User: The target is a Zn(2)-C6 fungal-type domain-containing protein from Fusarium oxysporum.

Target sequence: MATYQGCWSCRVRRMTCDRRRPVCGICDTLHITCHTGSRRPPWLDGGAQQARVAATLKEEVRQAAAHRRQRAHILYPEERSSPNASHNDDD

Starting minibinder: SIRLFRRIAREAVRDLKKAKSNREASRAILRAGRRLRREGFSEEVISLFKAEALEYVDRAEDETINDALDELLREGFDVVIKVLRNQ

Predicted structure:
């Protein structure tokens, strides 16, 4: 695979990679580990090591999403600040 | 505007339901992000849109992807809407 140029995280997750370095845009957006390097990692074996890396990445995705939602709740506390916030027409 | 965001999001979800692979799904999400940028939405809104959409695609198994995508449209973009209301 001399021509693969994406990150290995996107490879194992079967996603399009924008090849940005040092962290690709997909991994940066998701706040997950961006496995990079020009050589195929030993864990990309189609077997148990690859499955463990994939599972770790999946858990990272879920953790980052939970933090994103928690942060939004803290930063934009519509329910805490105004009784009529849900009644206002949105812009 | 929130209406414009919701329209773009609905079209993106429609594209996601047609995607046959995670690669096609990620391309559809990135394309929708470019549409949001073209319409003047902030980078924060665009980043949150992409993050939520990518997370819902990632959490879904093949047989449940449409259910996950319906949930994404129903409530998964609430984080983005909160930011839009406060910009």
């Amino acid at each position: 695979m001399a021509t693969y140029q994406g990150c290995w995280s996107c490879r194992v997750r079967r996603m399009t990679c924008d090849r940005r370095r040092p962290v690709c845009g997909i991994c940066d957006t998701l706040h997950i580990t961006c496995h990079t390097g020009s050589r195929r990692p030993p864990w990309l074996d189609g077997g148990a090591q690859q499955a463990r890396v994939a599972a770790t990445l999946k858990e990272e995705v879920r953790q980052a999403a939970a933090h994103r939602r928690q942060r939004a709740h803290i930063l934009y506390p519509e329910e805490r600040s105004s009784p009529n916030a849900s009644h206002n027409d949105d812009d | 505007s929130i209406r414009l965001f919701r329209r773009i999001a609905r079209e993106a979800v429609r594209d996601l339901k047609k995607a046959k692979s995670n690669r096609e799904a990620s391309r559809a999400i990135l394309r929708a992000g470019r549409r949001l940028r073209r319409e003047g939405f902030s980078e924060e809104v665009i980043s949150l849109f992409k993050a939520e959409a990518l997370e819902y695609v990632d959490r879904a198994e093949d047989e449940t992807i449409n259910d996950a995508l319906d949930e994404l449209l129903r409530e998964g973009f609430d984080v983005v809407i909160k930011v839009l209301r406060n910009q």

All structures and outcomes here are a model's predictions, unverified by measurement.

Does changing the binder's Glu52 to Leu, Glu55 to Tyr and Val83 to Lys damage the interface?

Expert: Yes, binding likely suffers badly. On the binder's third helix, Glu52 forms salt bridges with target Arg68 and Arg69, and Glu55 with Arg69, while Val83 on the fourth rests against target Tyr76. The variant has no reliable placement, so I can only infer that losing both acids contributes.

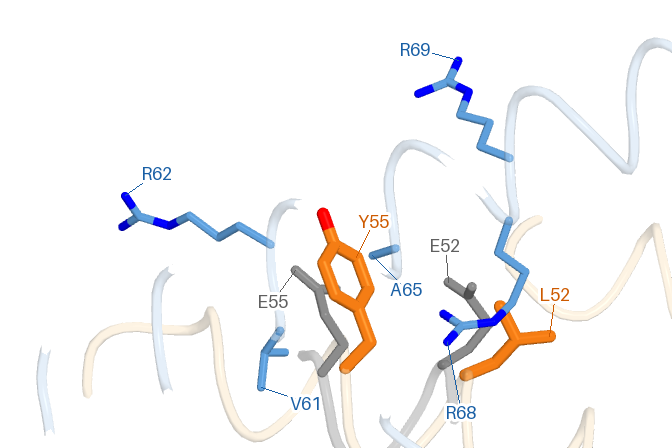
Binder Glu55 to Tyr and Glu52 to Leu near target Arg68 and Arg69, with old side chains gray, new ones orange and target residues blue. Dashes in these pictures mark polar contacts in a single prediction; the description keeps to bonds found in a majority of the models.

User: What do Arg23 to Asn, Ala51 to Asn and Glu52 to Gln do to affinity?

Expert: They sharply reduce predicted affinity. In the incumbent, still the starting design, the backbone of second-helix Arg23 hydrogen-bonds to the target's loop at Arg14 and Thr16, and Ala51 fits against target Thr29 and Arg68. Asn may crowd that spot, but the variant docks too uncertainly to tell.

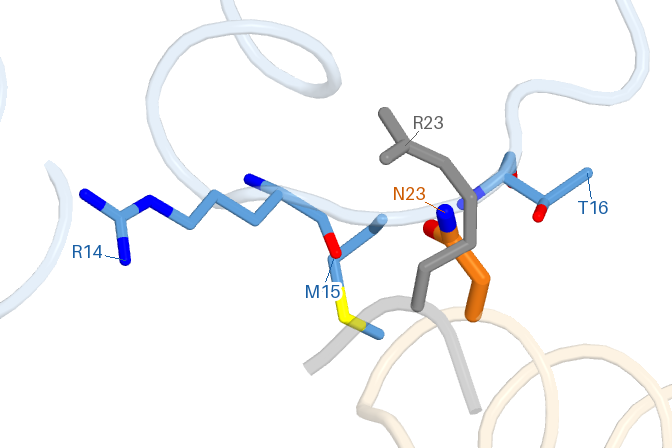
Binder Arg23 to Asn near target Arg14, Met15 and Thr16.

User: After Ala51 to Ser, Val79 to Phe and Arg85 to Gln, does binding go down?

Expert: Yes, predicted binding falls steeply. Ser51 hydrogen-bonds to target Arg68 but leaves Thr29, Phe79 touches target Arg69 and Ala72 as Val did, and Gln85 gives up the salt bridge to target Glu78. Hydrogen bonds to the backbone of target Arg13 and Arg14 also vanish, so the damage may extend beyond the replaced sites.

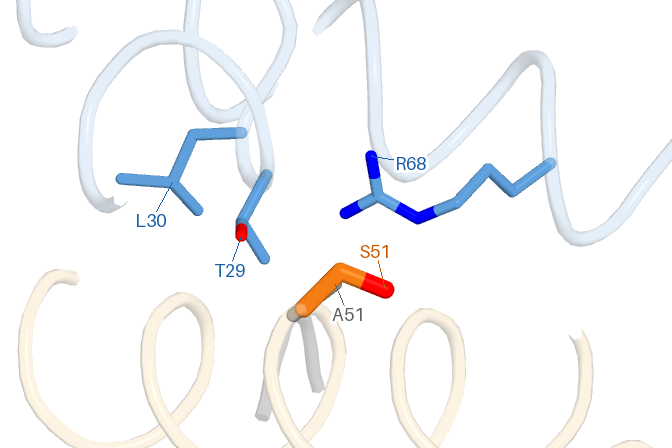
Binder Ala51 to Ser near target Thr29, Leu30 and Arg68.

User: What is the net effect of Arg27 to Glu and Arg59 to Tyr?

Expert: A net loss in predicted binding. Tyr59 removes a positive charge near target Arg69 and lies against target Arg62, which looks helpful. However, Glu27 only grazes target Thr16, where Arg27 sat firmly, and binder Asp58 loses its salt bridge to target Lys58. Those losses may outweigh the relief.

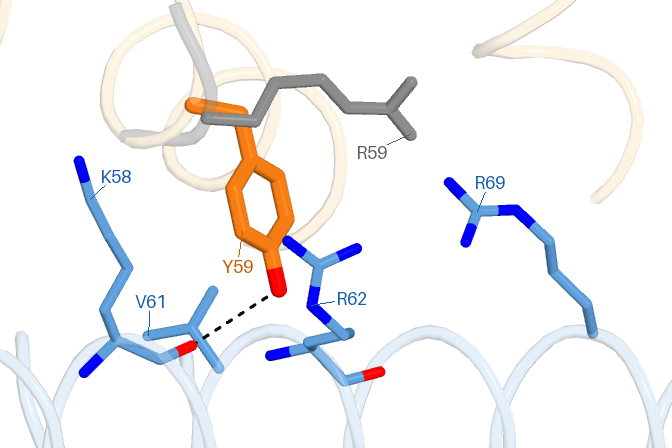
Binder Arg59 to Tyr near target Arg62 and Arg69.

User: Verdict on Arg23 to Leu, Ser26 to Tyr and Leu30 to Phe?

Expert: Detrimental, by prediction. Leu23 touches target Thr16 without the former backbone hydrogen bonds. Tyr26 loses both of Ser's hydrogen bonds to Thr16 and meets target Ile26, which Phe30 contacts as Leu did. The binder shifts, suggesting that its second helix fits the loop poorly with this added bulk.

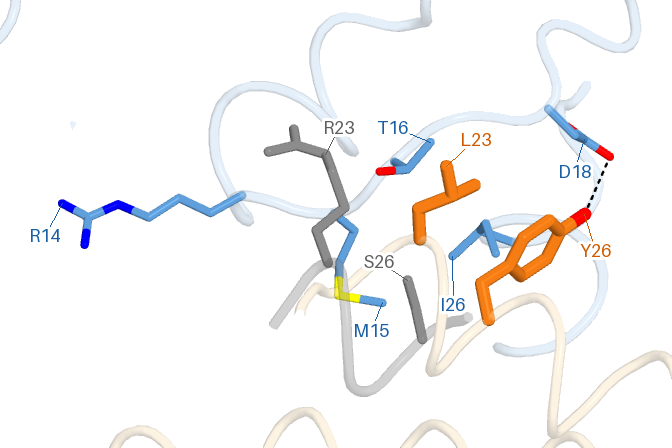
Binder Ser26 to Tyr and Arg23 to Leu near target Arg14, Thr16 and Ile26.

User: Do Ile2 to Val, Val79 to Lys and Arg85 to Glu harm the interface?

Expert: Yes, binding likely weakens. Position 2, on the first helix, has almost no target contact either way. Lys79 keeps Val's contacts but brings positive charge beside target Arg69, and Glu85 loses the pairing with target Glu78. These charge mismatches plausibly outweigh new salt bridges from binder Glu61 and Asp62.

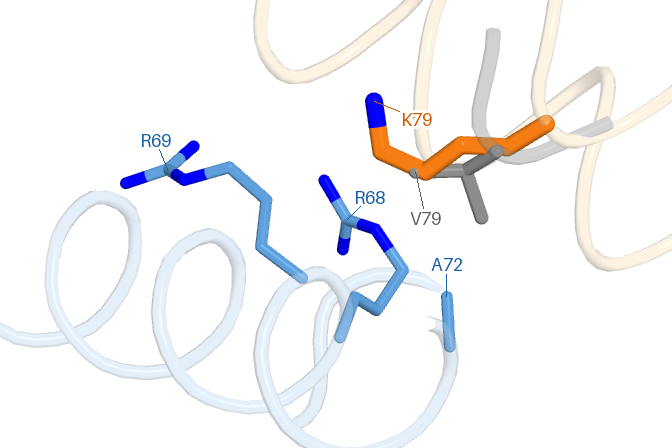
Binder Val79 to Lys near target Arg68, Arg69 and Ala72.

User: How do Ser26 to Asn and Glu52 to Lys affect affinity?

Expert: Predicted affinity drops greatly, and no dependable complex emerges. Lys52 would put a positive charge where Glu paired with target Arg68 and Arg69, so repulsion is a reasonable guess. Asn26 may also be too large for Ser's place against target Met15 and Thr16.

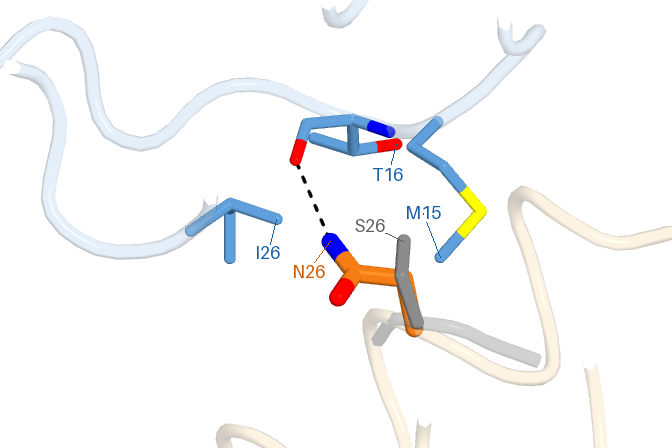
Binder Ser26 to Asn near target Met15, Thr16 and Ile26.

User: With Asn22 to Asp, Ala51 to Asp and Glu52 to Lys, does binding go down?

Expert: Yes, it is predicted to fall a long way. Asn22 normally hydrogen-bonds to the backbone of target Arg13, and Asp lacks its donor amide. Asp51 adds size and charge to a close contact, and Lys52 again reverses a charge. With no trustworthy placement, these remain suspicions.

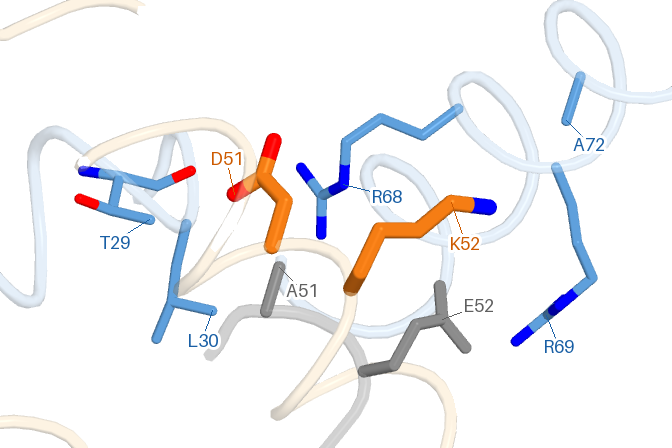
Binder Ala51 to Asp and Glu52 to Lys near target Thr29, Arg68 and Arg69.

User: What is the net effect of Ile2 to Val, Ile65 to Ser and Lys82 to Arg?

Expert: A net gain in predicted binding, so this becomes the incumbent. On the fourth helix, Lys82 only leaned on target Tyr76, whereas Arg82 hydrogen-bonds to the backbone of Tyr76 and Pro77, a job that suits its guanidinium group. Val2 and the loop residue Ser65 make no lasting target contact, so Arg82 is the likeliest contributor, though it is not tested alone.

The binder also shifts. Its Glu55 gains a salt bridge to target Arg68 and its Asp62 one to target Lys58, while its Arg23 and Ser26 loosen from the target's loop.

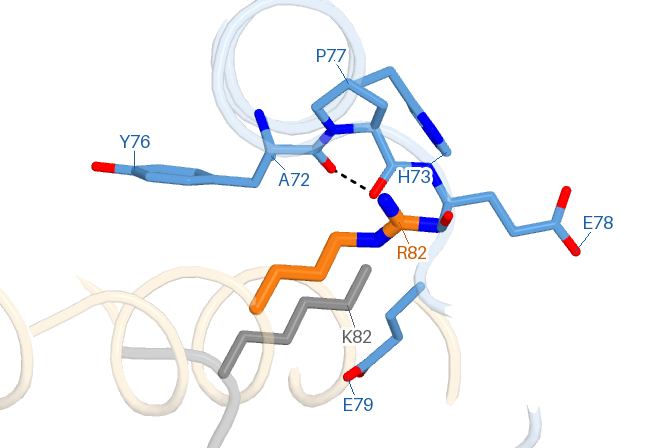
Binder Lys82 to Arg near target Tyr76, Pro77 and Glu78.

User: Verdict on Leu54 to Ala, Leu72 to Val and Arg82 to His?

Expert: Strongly detrimental in the model. Leu54 spans target Ile26, Thr29 and Leu30, while Ala reaches only Leu30, probably leaving a hydrophobic patch underfilled. Val72 loses a backbone hydrogen bond to target Arg69. His82 keeps the bond to target Tyr76 but not to Pro77.

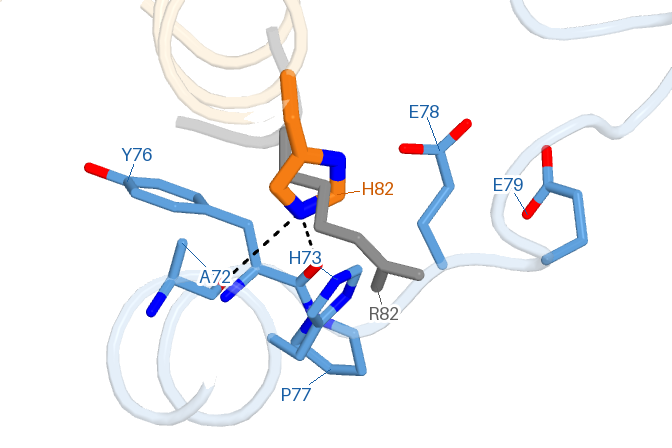
Binder Arg82 to His near target Ala72, Tyr76, Pro77 and Glu78.

User: Do Ala51 to Glu, Glu52 to Ile and Val83 to Trp damage the interface?

Expert: Yes, binding likely suffers severely. Glu51 gains a salt bridge to target Arg68 but loses Thr29, and Trp83 touches target Tyr76 as Val did. Ile52 gives up both salt bridges and makes no stable contact in return, which may be the main cost.

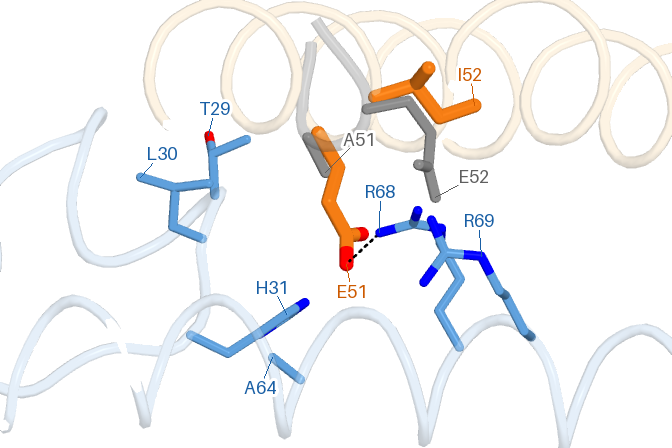
Binder Ala51 to Glu and Glu52 to Ile near target Thr29, Arg68 and Arg69.

User: What do Arg3 to Met and Ser26 to Gly do to affinity?

Expert: They leave predicted affinity about level, and the incumbent stays. Arg3 only brushes target Asp89 and Asp90, and Met3 makes no persistent contact. Ser26 hardly engages the target in this incumbent, so Gly probably has little to lose.

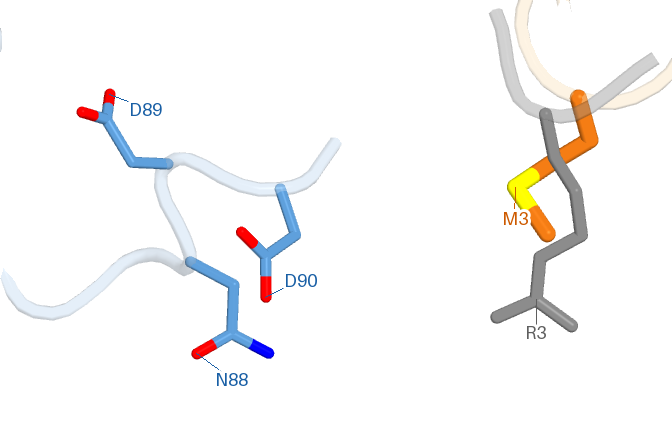
Binder Arg3 to Met near target Asp89 and Asp90.

User: After Arg23 to Tyr and Glu52 to Trp, does binding go down?

Expert: No, predicted binding goes up, and both replacements join the incumbent. Where Arg23 only skimmed the target's loop, Tyr23 lies against Arg14 and Met15 and restores the backbone hydrogen bonds to Arg14 and Thr16. Binder Ser26 regains its bonds to Thr16 too.

Trp52 trades salt bridges for packing against target Arg68 and Arg69. A broad aromatic ring can lie along arginine side chains, which may explain why it is tolerated, but the credit cannot be split between the two replacements.

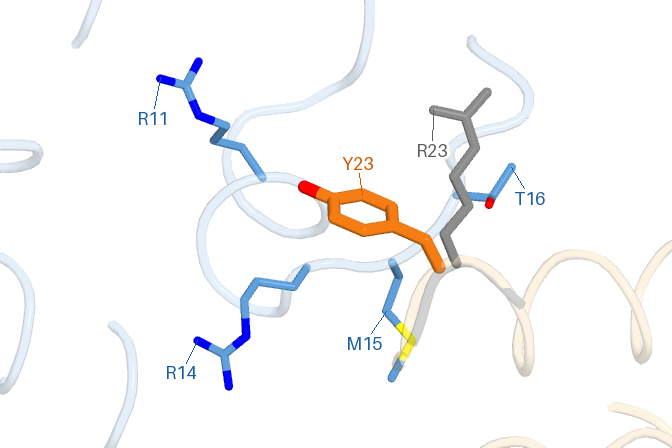
Binder Arg23 to Tyr near target Arg14, Met15 and Thr16.

User: What is the net effect of Glu55 to Ile and Asp58 to Glu?

Expert: A large net loss in predicted binding. Ile55 still touches target Ala65 but cannot form Glu's salt bridges to Arg68 and Arg69. Glu58 keeps Asp's bridges to target Arg13 and Lys58, losing a backbone hydrogen bond to the latter. The missing charge at 55 seems the greater cost.

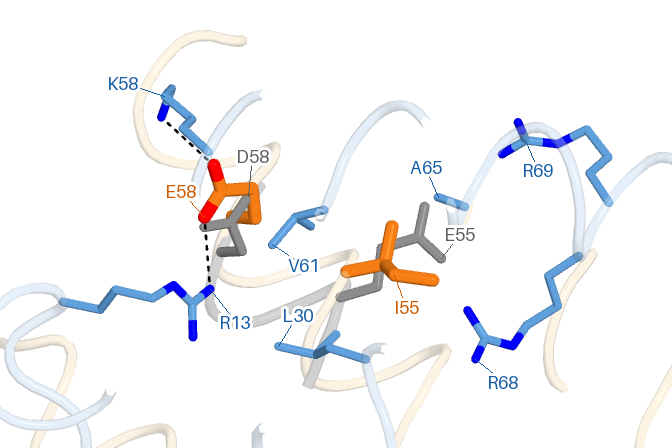
Binder Asp58 to Glu and Glu55 to Ile near target Arg13, Lys58, Arg68 and Arg69.

User: Verdict on Leu54 to Ile, Glu55 to Ile and Asn86 to Ser?

Expert: Predicted to be highly detrimental, with no convincing bound arrangement. Beyond removing Glu55's charge, this trial reshapes the side chain covering target Ile26, Thr29 and Leu30, and shortens Asn86, which rests on target Tyr76. Their separate effects are unknown.

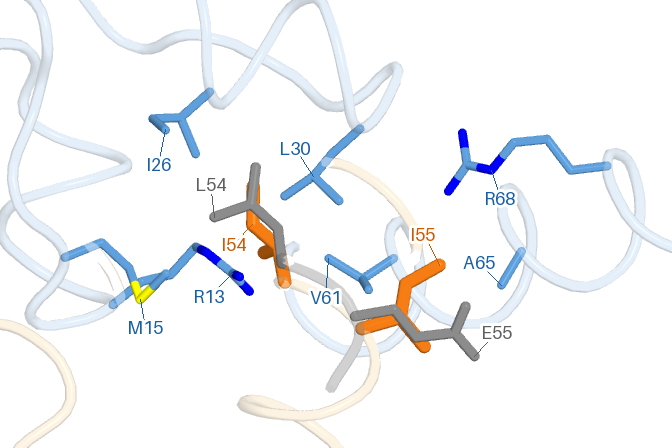
Binder Leu54 to Ile and Glu55 to Ile near target Ile26, Leu30, Ala65 and Arg68.

User: Do Glu55 to Ile and Glu75 to Lys hurt the interface?

Expert: Yes, binding likely suffers greatly. Both glutamates pair with target Arg69, and Glu55 with Arg68 as well. Ile55 retains only target Ala65, and Lys75 loses contact, which probably leaves the arginines short of countercharge. Every trial replacing Glu55 fares badly, although none changes it alone.

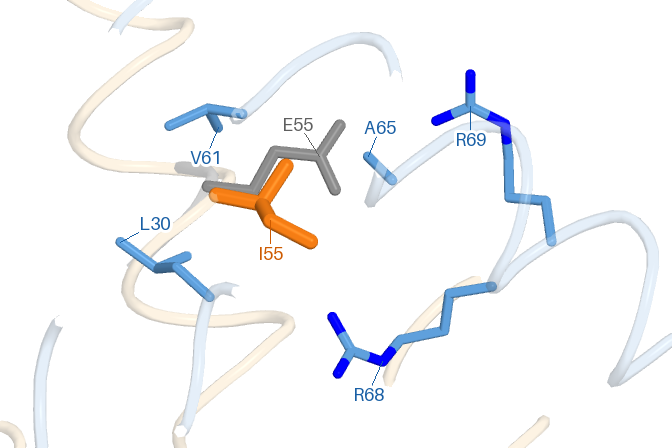
Binder Glu55 to Ile near target Ala65, Arg68 and Arg69.

User: Which design is best overall, and what does this target want from a binder?

Expert: The best predicted design carries Ile2 to Val, Arg23 to Tyr, Glu52 to Trp, Ile65 to Ser and Lys82 to Arg. It improves on the start, and its interface is confidently modelled.

Final sequence: SVRLFRRIAREAVRDLKKAKSNYEASRAILRAGRRLRREGFSEEVISLFKAWALEYVDRAEDETSNDALDELLREGFDVVIRVLRNQ

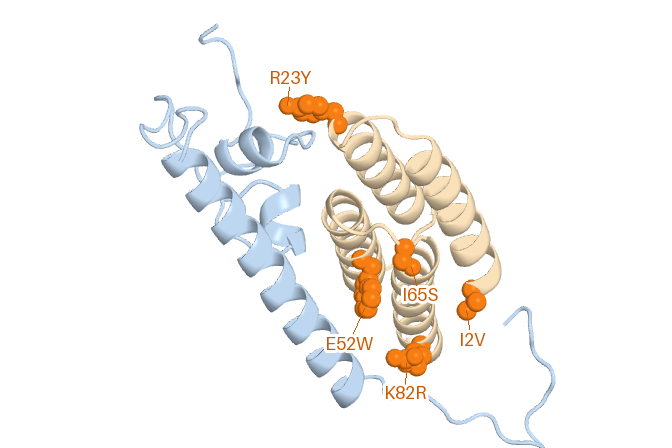
The final complex, with the target pale blue, the binder pale orange and side chains that differ from the start as orange spheres.

Since replacements come in groups, each preference is an inference. Against the target's loop from Arg13 to Thr16, the predictions favor hydrogen bonding from binder Asn22, an aromatic Tyr23 and a small Ser26. For the patch of target Ile26, Thr29 and Leu30, they favor hydrophobic leucines at binder positions 30 and 54.

Around target Arg68 and Arg69, they favor a small Ala51, Trp or Glu at 52, and acids at 55 and 75, with binder Asp58, Glu61 and Asp62 meeting target Lys58 and nearby arginines. At the target's Tyr76 loop, they favor Arg82 bonding to the backbone.

They disfavor lysines near target Arg68 and Arg69, uncharged residues at binder position 55, anything larger at 26 or 51, and shrinking Leu54.